Nanobody variants against a putative two-component regulator from Collimonas

The target is a putative two-component transcriptional regulator from Collimonas, and the sequence used here may be a single domain of it. The site spans helices, strands and loops, and mixes hydrophobic side chains with charged ones. The binder is a nanobody (VHH). All structures and effects on binding described here come from computation, not from measurement.

Target sequence: MKNILVVDDNPLNSNLARIILTRAGYTVHVFAGASEALRYLEKNTVDVVLTDVGMRDINGKEFCRLVKEGSHMVVPRMVAYTAFAMEEELLSIRAAGFDAVVIKPATRVQILAAVDPAS

Starting nanobody sequence: EVQLVESGGGLVQPGGSLTLSCAASGFSFSLSIMAWYRQAPGKKRELVAGINPDGSTRYMDSVKGRFTISRDNAKNSVYLQMNSLRAEDTAVYYCAALSLIYLISKYWGQGTLVTVSS

Backbone model:
Amino acid sequence: MKNILVVDDNPLNSNLARIILTRAGYTVHVFAGASEALRYLEKNTVDVVLTDVGMRDINGKEFCRLVKEGSHMVVPRMVAYTAFAMEEELLSIRAAGFDAVVIKPATRVQILAAVDPAS
Amino acid sequence: EVQLVESGGGLVQPGGSLTLSCAASGFSFSLSIMAWYRQAPGKKRELVAGINPDGSTRYMDSVKGRFTISRDNAKNSVYLQMNSLRAEDTAVYYCAALSLIYLISKYWGQGTLVTVSS
């Protein structure tokens, strides 16, 4: 069963994602900021990271780079959770190392497809 | 196979109107940003308008108030209503799709020519 890390400083967004993903059978770990999430990742691995891009302490693009640099053999799937994206923002998100984007407010289908497009 | 097929281009007088259509298939339309780009001879291709899955839109400054982008997820179609056309709007117009779940994937149509001339 896949483990998902959710990082978002807005509890409405993180609770929505947690409920959807838990009901789909994922194990979900929620943090309000990138620093706390990085400390968790020092001792633990996850399969997917769903993270807000605009976080205050470490923004999500820098967080993505740090996760990928700190990962051993298997890098988690990186999903950006953002309020808006057009081509320039998508290019910037991709350049930071993200695999997918969920645009807030998000539906169940959008969140599930982003974390596991094969299922 | 991904396909984006534009239609509705043609010759129109200044001040006139056209509606461009783009029929899409072969990808998750509802999980993609749809957009219209244009390219005039000798110029770079430029974004005209974009529309997110939730229906929110963005426009280049020179077309705001004249052009309207819309999408019909049931028909896998995106539209561009162009009003108050000017000679400077003459270009080949391209439909594009940017996948949100396969972030490296961007798809293009073949283009439809719009000519604004007296």
């Amino acid at each position: 069963m896949k483990n998902i890390l959710v990082v978002d400083d807005n509890p409405l967004n993180s609770n929505l994602a947690r409920i959807i993903l838990t009901r789909a059978g994922y194990t979900v770990h929620v943090f309000a900021g990138a620093s706390e999430a990085l400390r968790y990742l020092e001792k633990n691995t996850v399969d997917v990271v769903l993270t807000d891009v605009g976080m205050r302490d470490i923004n999500g693009k820098e967080f993505c780079r740090l996760v990928k640099e700190g990962s051993h053999m298997v890098v988690p799937r990186m999903v950006a959770y953002t309020a808006f994206a057009m081509e320039e923002e998508l290019l910037s998100i991709r350049a930071a190392g993200f695999d997918a984007v969920v645009i807030k407010p998000a539906t169940r289908v959008q969140i599930l497809a982003a974390v596991d497009p094969a299922s | 196979e991904v396909q984006l097929v534009e239609s509705g281009g043609g010759l129109v007088q200044p001040g006139g109107s056209l509606t461009l259509s783009c029929a899409a298939s072969g990808f998750s339309f509802s999980l993609s940003i749809m957009a219209w780009y244009r390219q005039a001879p000798g110029k770079k291709r430029e974004l005209v308008a974009g529309i997110n899955p939730d229906g929110s839109t963005r426009y280049m400054d020179s077309v705001k108030g004249r052009f309207t982008i819309s999408r019909d997820n049931a028909k896998n179609s995106v539209y561009l209503q162009m009003n108050s056309l000017r000679a400077e709007d003459t270009a080949v117009y391209y439909c594009a799709a940017l996948s949100l779940i396969y972030l490296i994937s961007k798809y293009w149509g073949q283009g439809t020519l719009v000519t604004v001339s007296s």

Residues are numbered sequentially along each chain, not by an antibody scheme. In the starting design, CDR3 supplies most of the contacts, with help from CDR1, CDR2 and one framework residue. Each mutant is made from, and compared with, the current lead, which at first is the starting design.

The CDR3 mutant p.Leu98Arg is expected to be a stronger binder and becomes the current lead. Leucine lies against target Glu87 and Leu90, while arginine keeps the Leu90 contact and forms a salt bridge with Glu87. That pairing appears to outweigh the nearby positive charge of target Arg94 and the loss of two other contacts: the hydrogen bond from binder Tyr37 to Glu87, and the packing of binder Ile104 against Arg94. Binder Ile101 also picks up target Pro117.

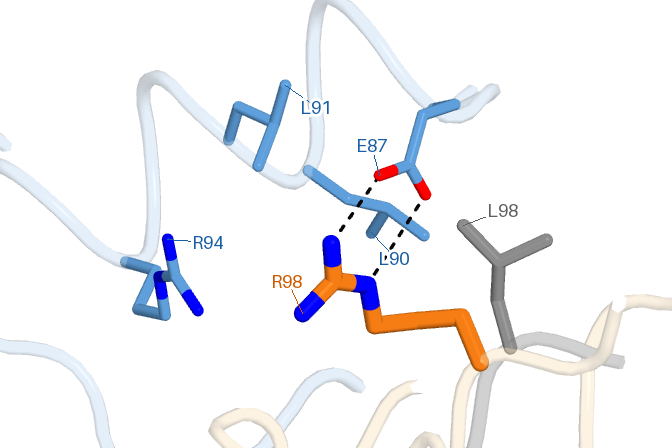
The p.Leu98Arg substitution, with the old side chain in gray, the new one in orange, and target Glu87, Leu90, Leu91 and Arg94 in blue. In every panel, a dashed line is a polar contact in that particular model; the discussion ignores those that don't recur across predictions.

With p.Leu103Val, also in CDR3, the nanobody is far less likely to bind, by the model. Leu103 contacts target Leu90, Arg94 and the stretch from Phe98 to Val101, and its backbone hydrogen-bonds to that of target Asp99. The mutant cannot be placed reliably on the target. The shorter, beta-branched valine probably fails to fill this space.

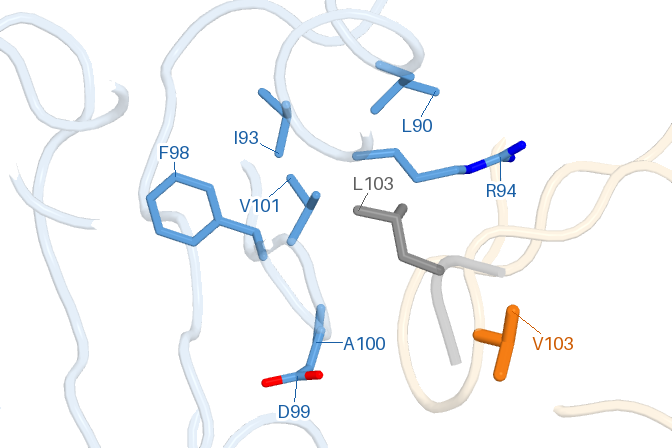
Close-up of p.Leu103Val among target Leu90, Ile93, Arg94 and Phe98 to Val101.

In CDR2, p.Gly50Ala is expected to be a much weaker binder. Gly50 only grazes target Met86, yet adding a methyl group leaves no dependable model of the complex. There may be no room for a side chain, or the nanobody may need glycine for its local shape.

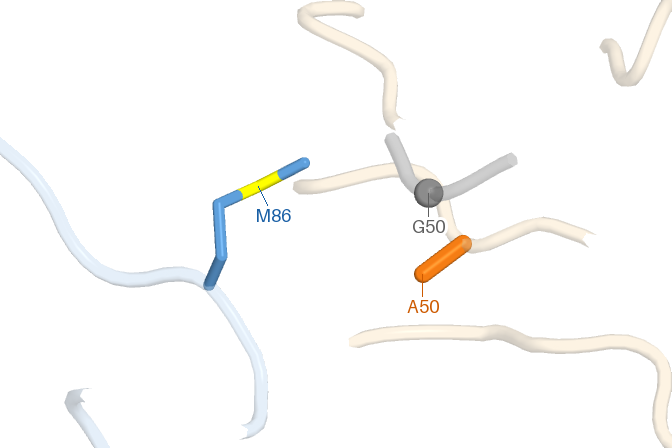
The p.Gly50Ala substitution beside target Met86.

At the same position, p.Gly50Leu is much less likely to bind, by the model. Leucine could in principle pack well with a methionine, but again no convincing complex emerges. The two results suggest that glycine's small size matters more than any added contact with target Met86.

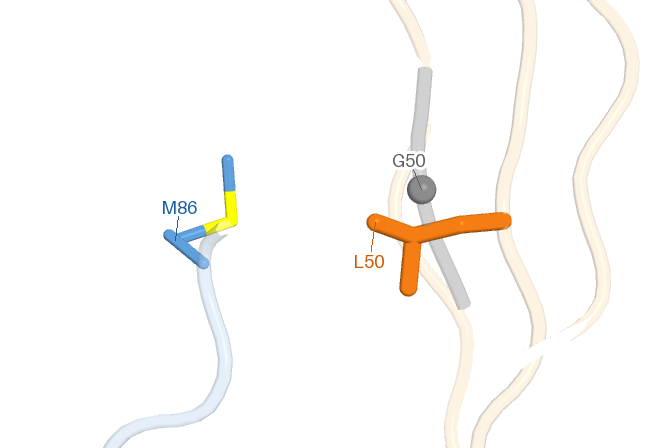
The p.Gly50Leu substitution beside target Met86.

Back in CDR3, p.Arg98Lys is expected to be a far weaker binder. Arg98 pairs with target Glu87 and rests on Leu90, whereas the lysine mutant has no well-defined binding mode. Positive charge alone seems insufficient, perhaps because lysine lacks arginine's flat, hydrogen-bonding end group.

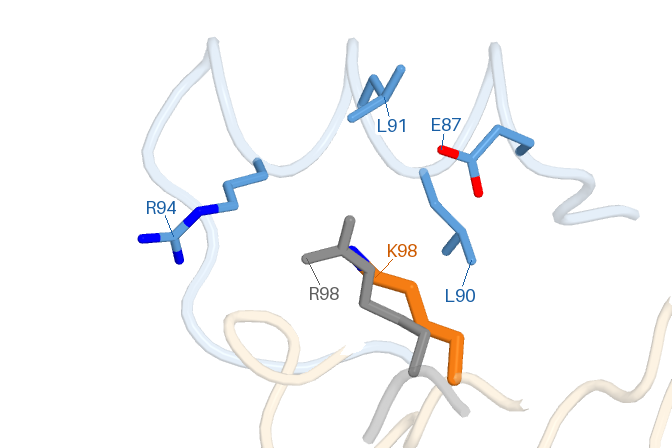
View of p.Arg98Lys with target Glu87, Leu90, Leu91 and Arg94.

The model rates the CDR3 mutant p.Leu100Phe as far less likely to bind. Leu100 sits against target Leu90, Val101 and Ile103 and shares a main-chain hydrogen bond with Val101. Phenylalanine gives no trustworthy placement. It is also hydrophobic, so the likely problem is the size and shape of its ring.

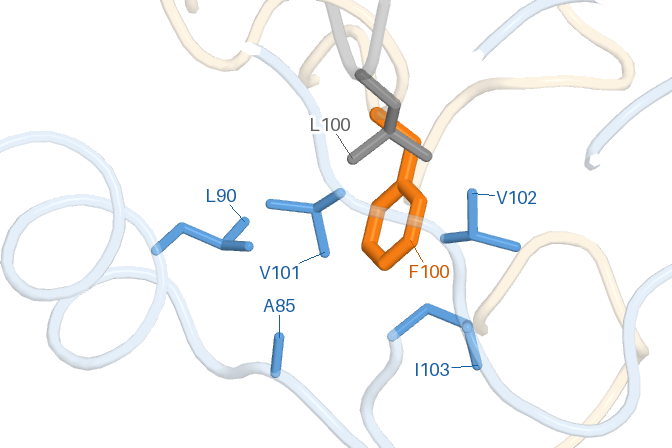
The p.Leu100Phe substitution with target Ala85, Leu90, Val101, Val102 and Ile103.

Histidine in that spot, p.Leu100His, is expected to give a much weaker binder. The well-defined leucine contacts give way to an uncertain complex. A polar ring is plausibly a poor match for the aliphatic target side chains around this position.

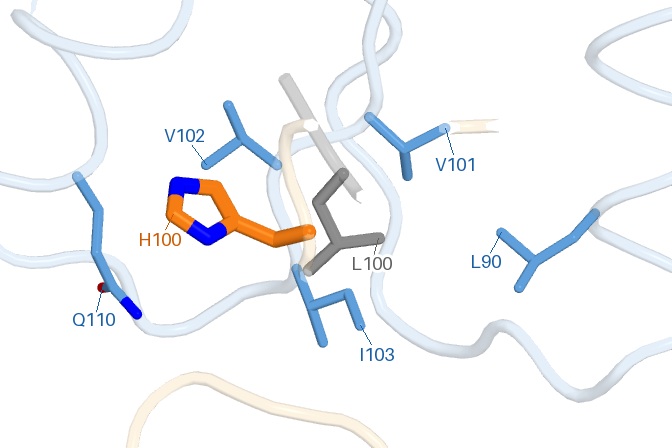
The p.Leu100His substitution with target Leu90, Val101, Val102, Ile103 and Gln110.

The CDR3 mutant p.Tyr102Asn is more likely to bind, by the model, and is carried forward. Tyrosine leans on target Pro117, while asparagine only brushes target Asp99, and binder Ile101 loses a contact with target Ala114. The contacts do not explain the gain, though they suggest that the aromatic ring is dispensable.

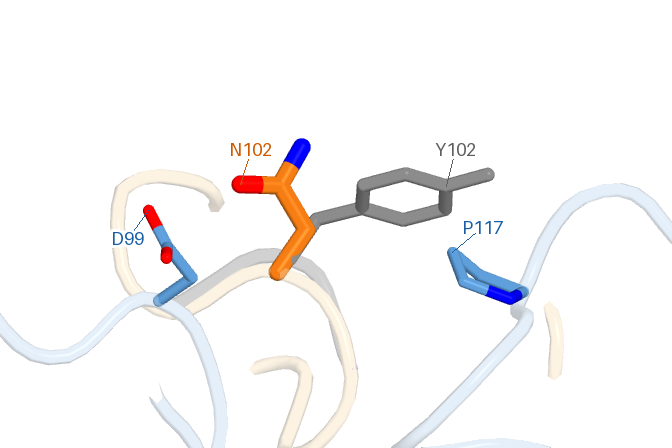
Close-up of p.Tyr102Asn with target Asp99 and Pro117.

A much weaker binder is expected from p.Leu100Val. Valine retains the backbone hydrogen bond and the packing with target Val101, but no longer reaches target Leu90 or Ile103. Taken with the phenylalanine and histidine mutants, this suggests that the position needs leucine's particular length and shape to span all three residues.

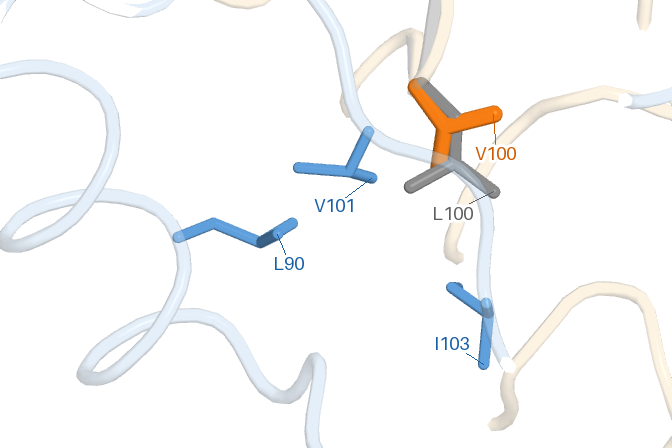
The p.Leu100Val substitution with target Leu90, Val101 and Ile103.

Further along CDR3, p.Ile104Glu is expected to be a stronger binder and takes over as the current lead. Both side chains make only glancing contact with target Arg94, and binder Ile101 regains target Ala114. A carboxylate near that arginine plausibly adds electrostatic attraction that isoleucine cannot offer.

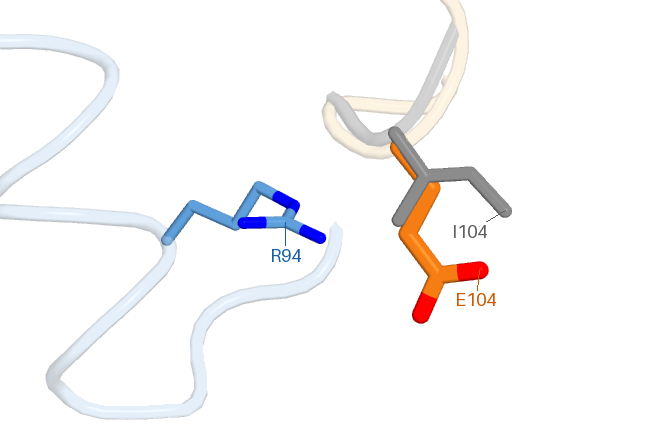
View of p.Ile104Glu next to target Arg94.

In CDR1, p.Leu31Asn makes the nanobody less likely to bind, by the model. Leucine packs against target Gln110, whereas asparagine merely skims Gln110 and Ala113. The loss of nonpolar packing against this target helix is the likely cost.

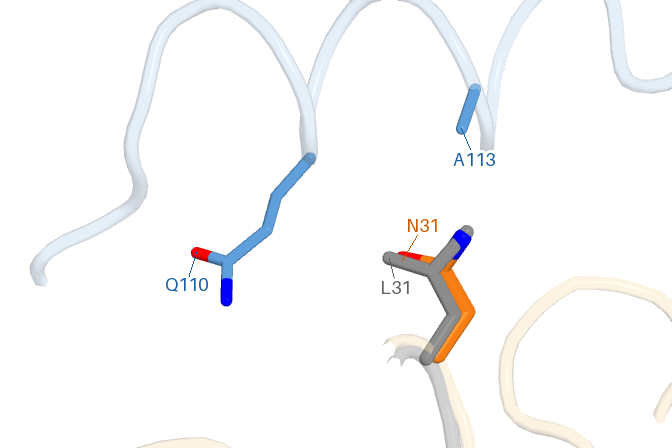
The p.Leu31Asn substitution with target Gln110 and Ala113.

The mutant p.Arg98His is expected to be a weaker binder. Histidine still contacts target Leu90, but the salt bridge with target Glu87 becomes a hydrogen bond. Shorter and mostly uncharged, histidine is probably a less effective partner for the carboxylate.

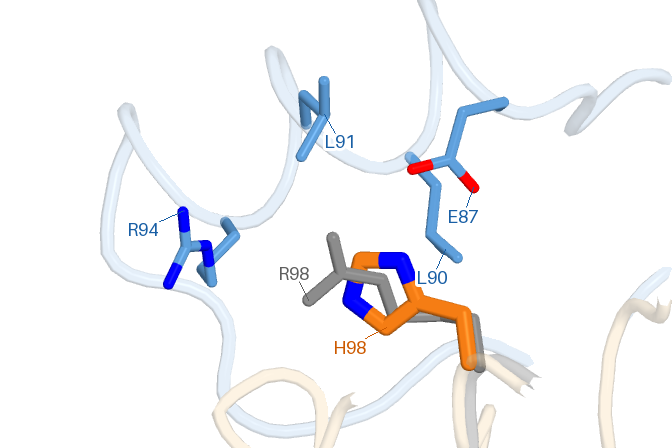
Close-up of p.Arg98His with target Glu87, Leu90, Leu91 and Arg94.

By the model, the CDR2 mutant p.Asn52Phe is far less likely to bind. Asn52 lies against target Met86. Phenylalanine touches both Met86 and its neighbor Ala85, but binder Ile33 loses its own contact with Met86. The ring may crowd out existing packing, so that reaching more of the target brings no benefit.

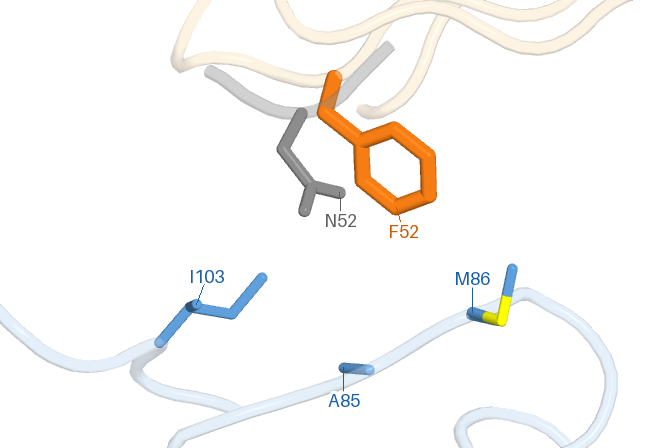
The p.Asn52Phe substitution with target Ala85, Met86 and Ile103.

Nearby in CDR2, p.Asp54Asn is expected to be a stronger binder, and the substitution is kept. Aspartate has no consistent contact with the target, while asparagine lightly touches target Ile103, Lys104 and Pro105. Such faint contacts do not clearly account for the result. One possibility is that a neutral amide is easier to bring to the interface than a strongly hydrated carboxylate.

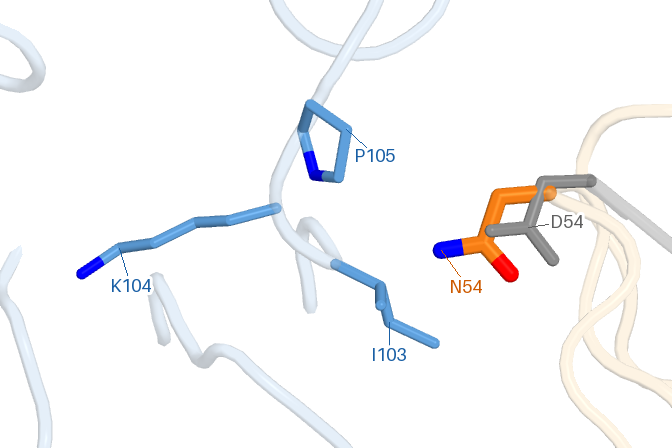
View of p.Asp54Asn with target Ile103, Lys104 and Pro105.

The CDR3 mutant p.Ser105Asn is about as likely to bind as the current lead, by the model. Neither residue keeps up a contact with the target, which fits the lack of effect. Serine stays.

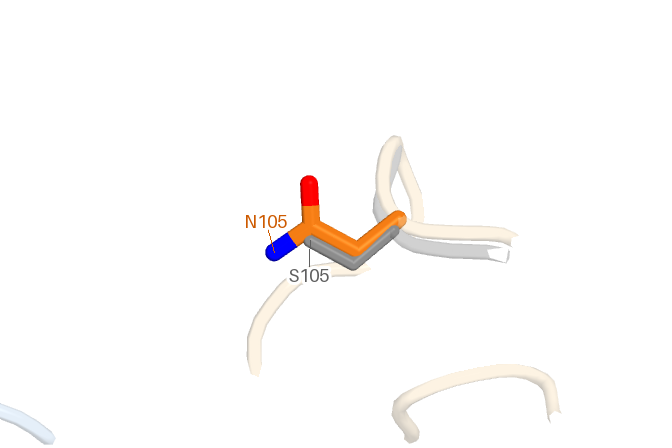
The p.Ser105Asn substitution, with no target residue close enough to be drawn.

With p.Glu104Ser, expected binding strength is about unchanged, and the current lead is retained. In that lead Glu104 now forms a salt bridge with target Arg94, which serine hardly reaches. Since losing the bridge has so little effect, the earlier gain here may owe as much to replacing isoleucine with a polar residue as to pairing charges.

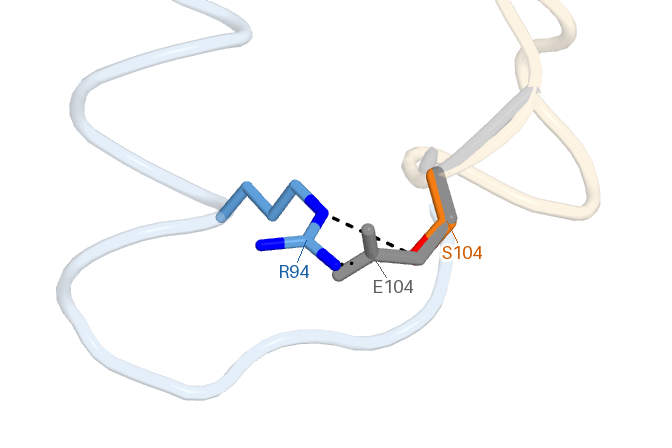
Close-up of p.Glu104Ser next to target Arg94.

The mutant p.Arg98Tyr is expected to bind about as strongly as the current lead, so arginine remains. Tyrosine trades the salt bridge for a hydrogen bond to target Glu87, packs against Glu87 and Leu90, and puts no positive charge beside target Arg94. Elsewhere, binder Tyr37 hydrogen-bonds to Glu87, the backbone of binder Ser30 bonds to target Gln110, and binder Ile33 meets target Ala85. In exchange, binder Asn52 leaves target Met86, binder Leu100 leaves target Ile103, and binder Leu103 loses its backbone bond to target Asp99. These gains and losses appear to cancel.

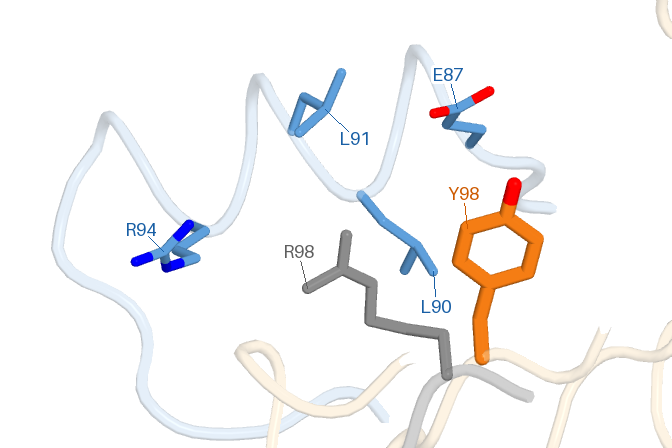
The p.Arg98Tyr substitution with target Glu87, Leu90, Leu91 and Arg94.

In CDR2, p.Ser56Asp leaves the modelled likelihood of binding about the same and is not adopted. Serine is just within reach of target Met86, while aspartate rests against target Phe84. A carboxylate probably gains little from lying against a nonpolar ring.

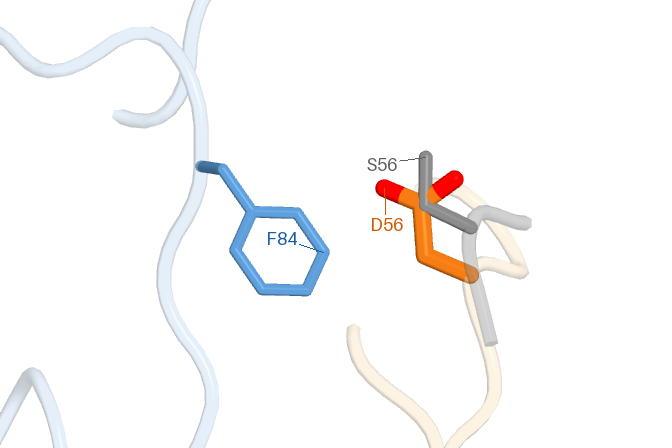
View of p.Ser56Asp beside target Phe84.

The best design overall is p.Asp54Asn/p.Leu98Arg/p.Tyr102Asn/p.Ile104Glu. It is expected to be a far stronger binder than the starting nanobody, and its interface is predicted with confidence.

Final nanobody sequence: EVQLVESGGGLVQPGGSLTLSCAASGFSFSLSIMAWYRQAPGKKRELVAGINPNGSTRYMDSVKGRFTISRDNAKNSVYLQMNSLRAEDTAVYYCAARSLINLESKYWGQGTLVTVSS

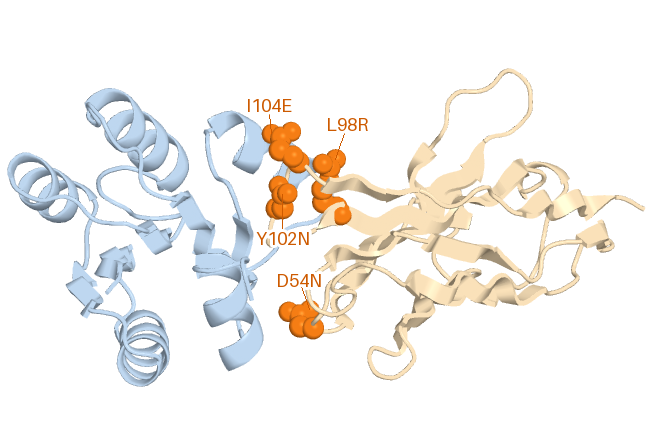
The whole final complex, with the target in pale blue, the binder in pale orange and the side chains that differ from the start as orange spheres.

Against this target, the predictions favor an interface built on two CDR3 leucines. Binder Leu100 spans target Leu90, Val101 and Ile103, binder Leu103 lies between target Arg94 and residues 98 to 101, and both hydrogen-bond to the target's backbone. Between them, binder Ile101 adds packing with target Ala113 and Ala114 and a backbone hydrogen bond to target Arg77. Binder position 98 does best with a long side chain that has a flat polar end, able to bond to target Glu87 while covering Leu90. Arginine and tyrosine serve about equally, leucine and histidine less well, and lysine much less well.

Around this core, the predictions favor a binder with glycine at 50, leucine at 31, asparagine at 52, 54 and 102, and a polar residue such as glutamate or serine at 104. Positions 56 and 105 each tolerate the one polar replacement tried. The changes to avoid, by the model, are shortening either CDR3 leucine to valine, putting a ring at 100 or 52, adding a side chain at 50, and treating lysine as a stand-in for arginine at 98.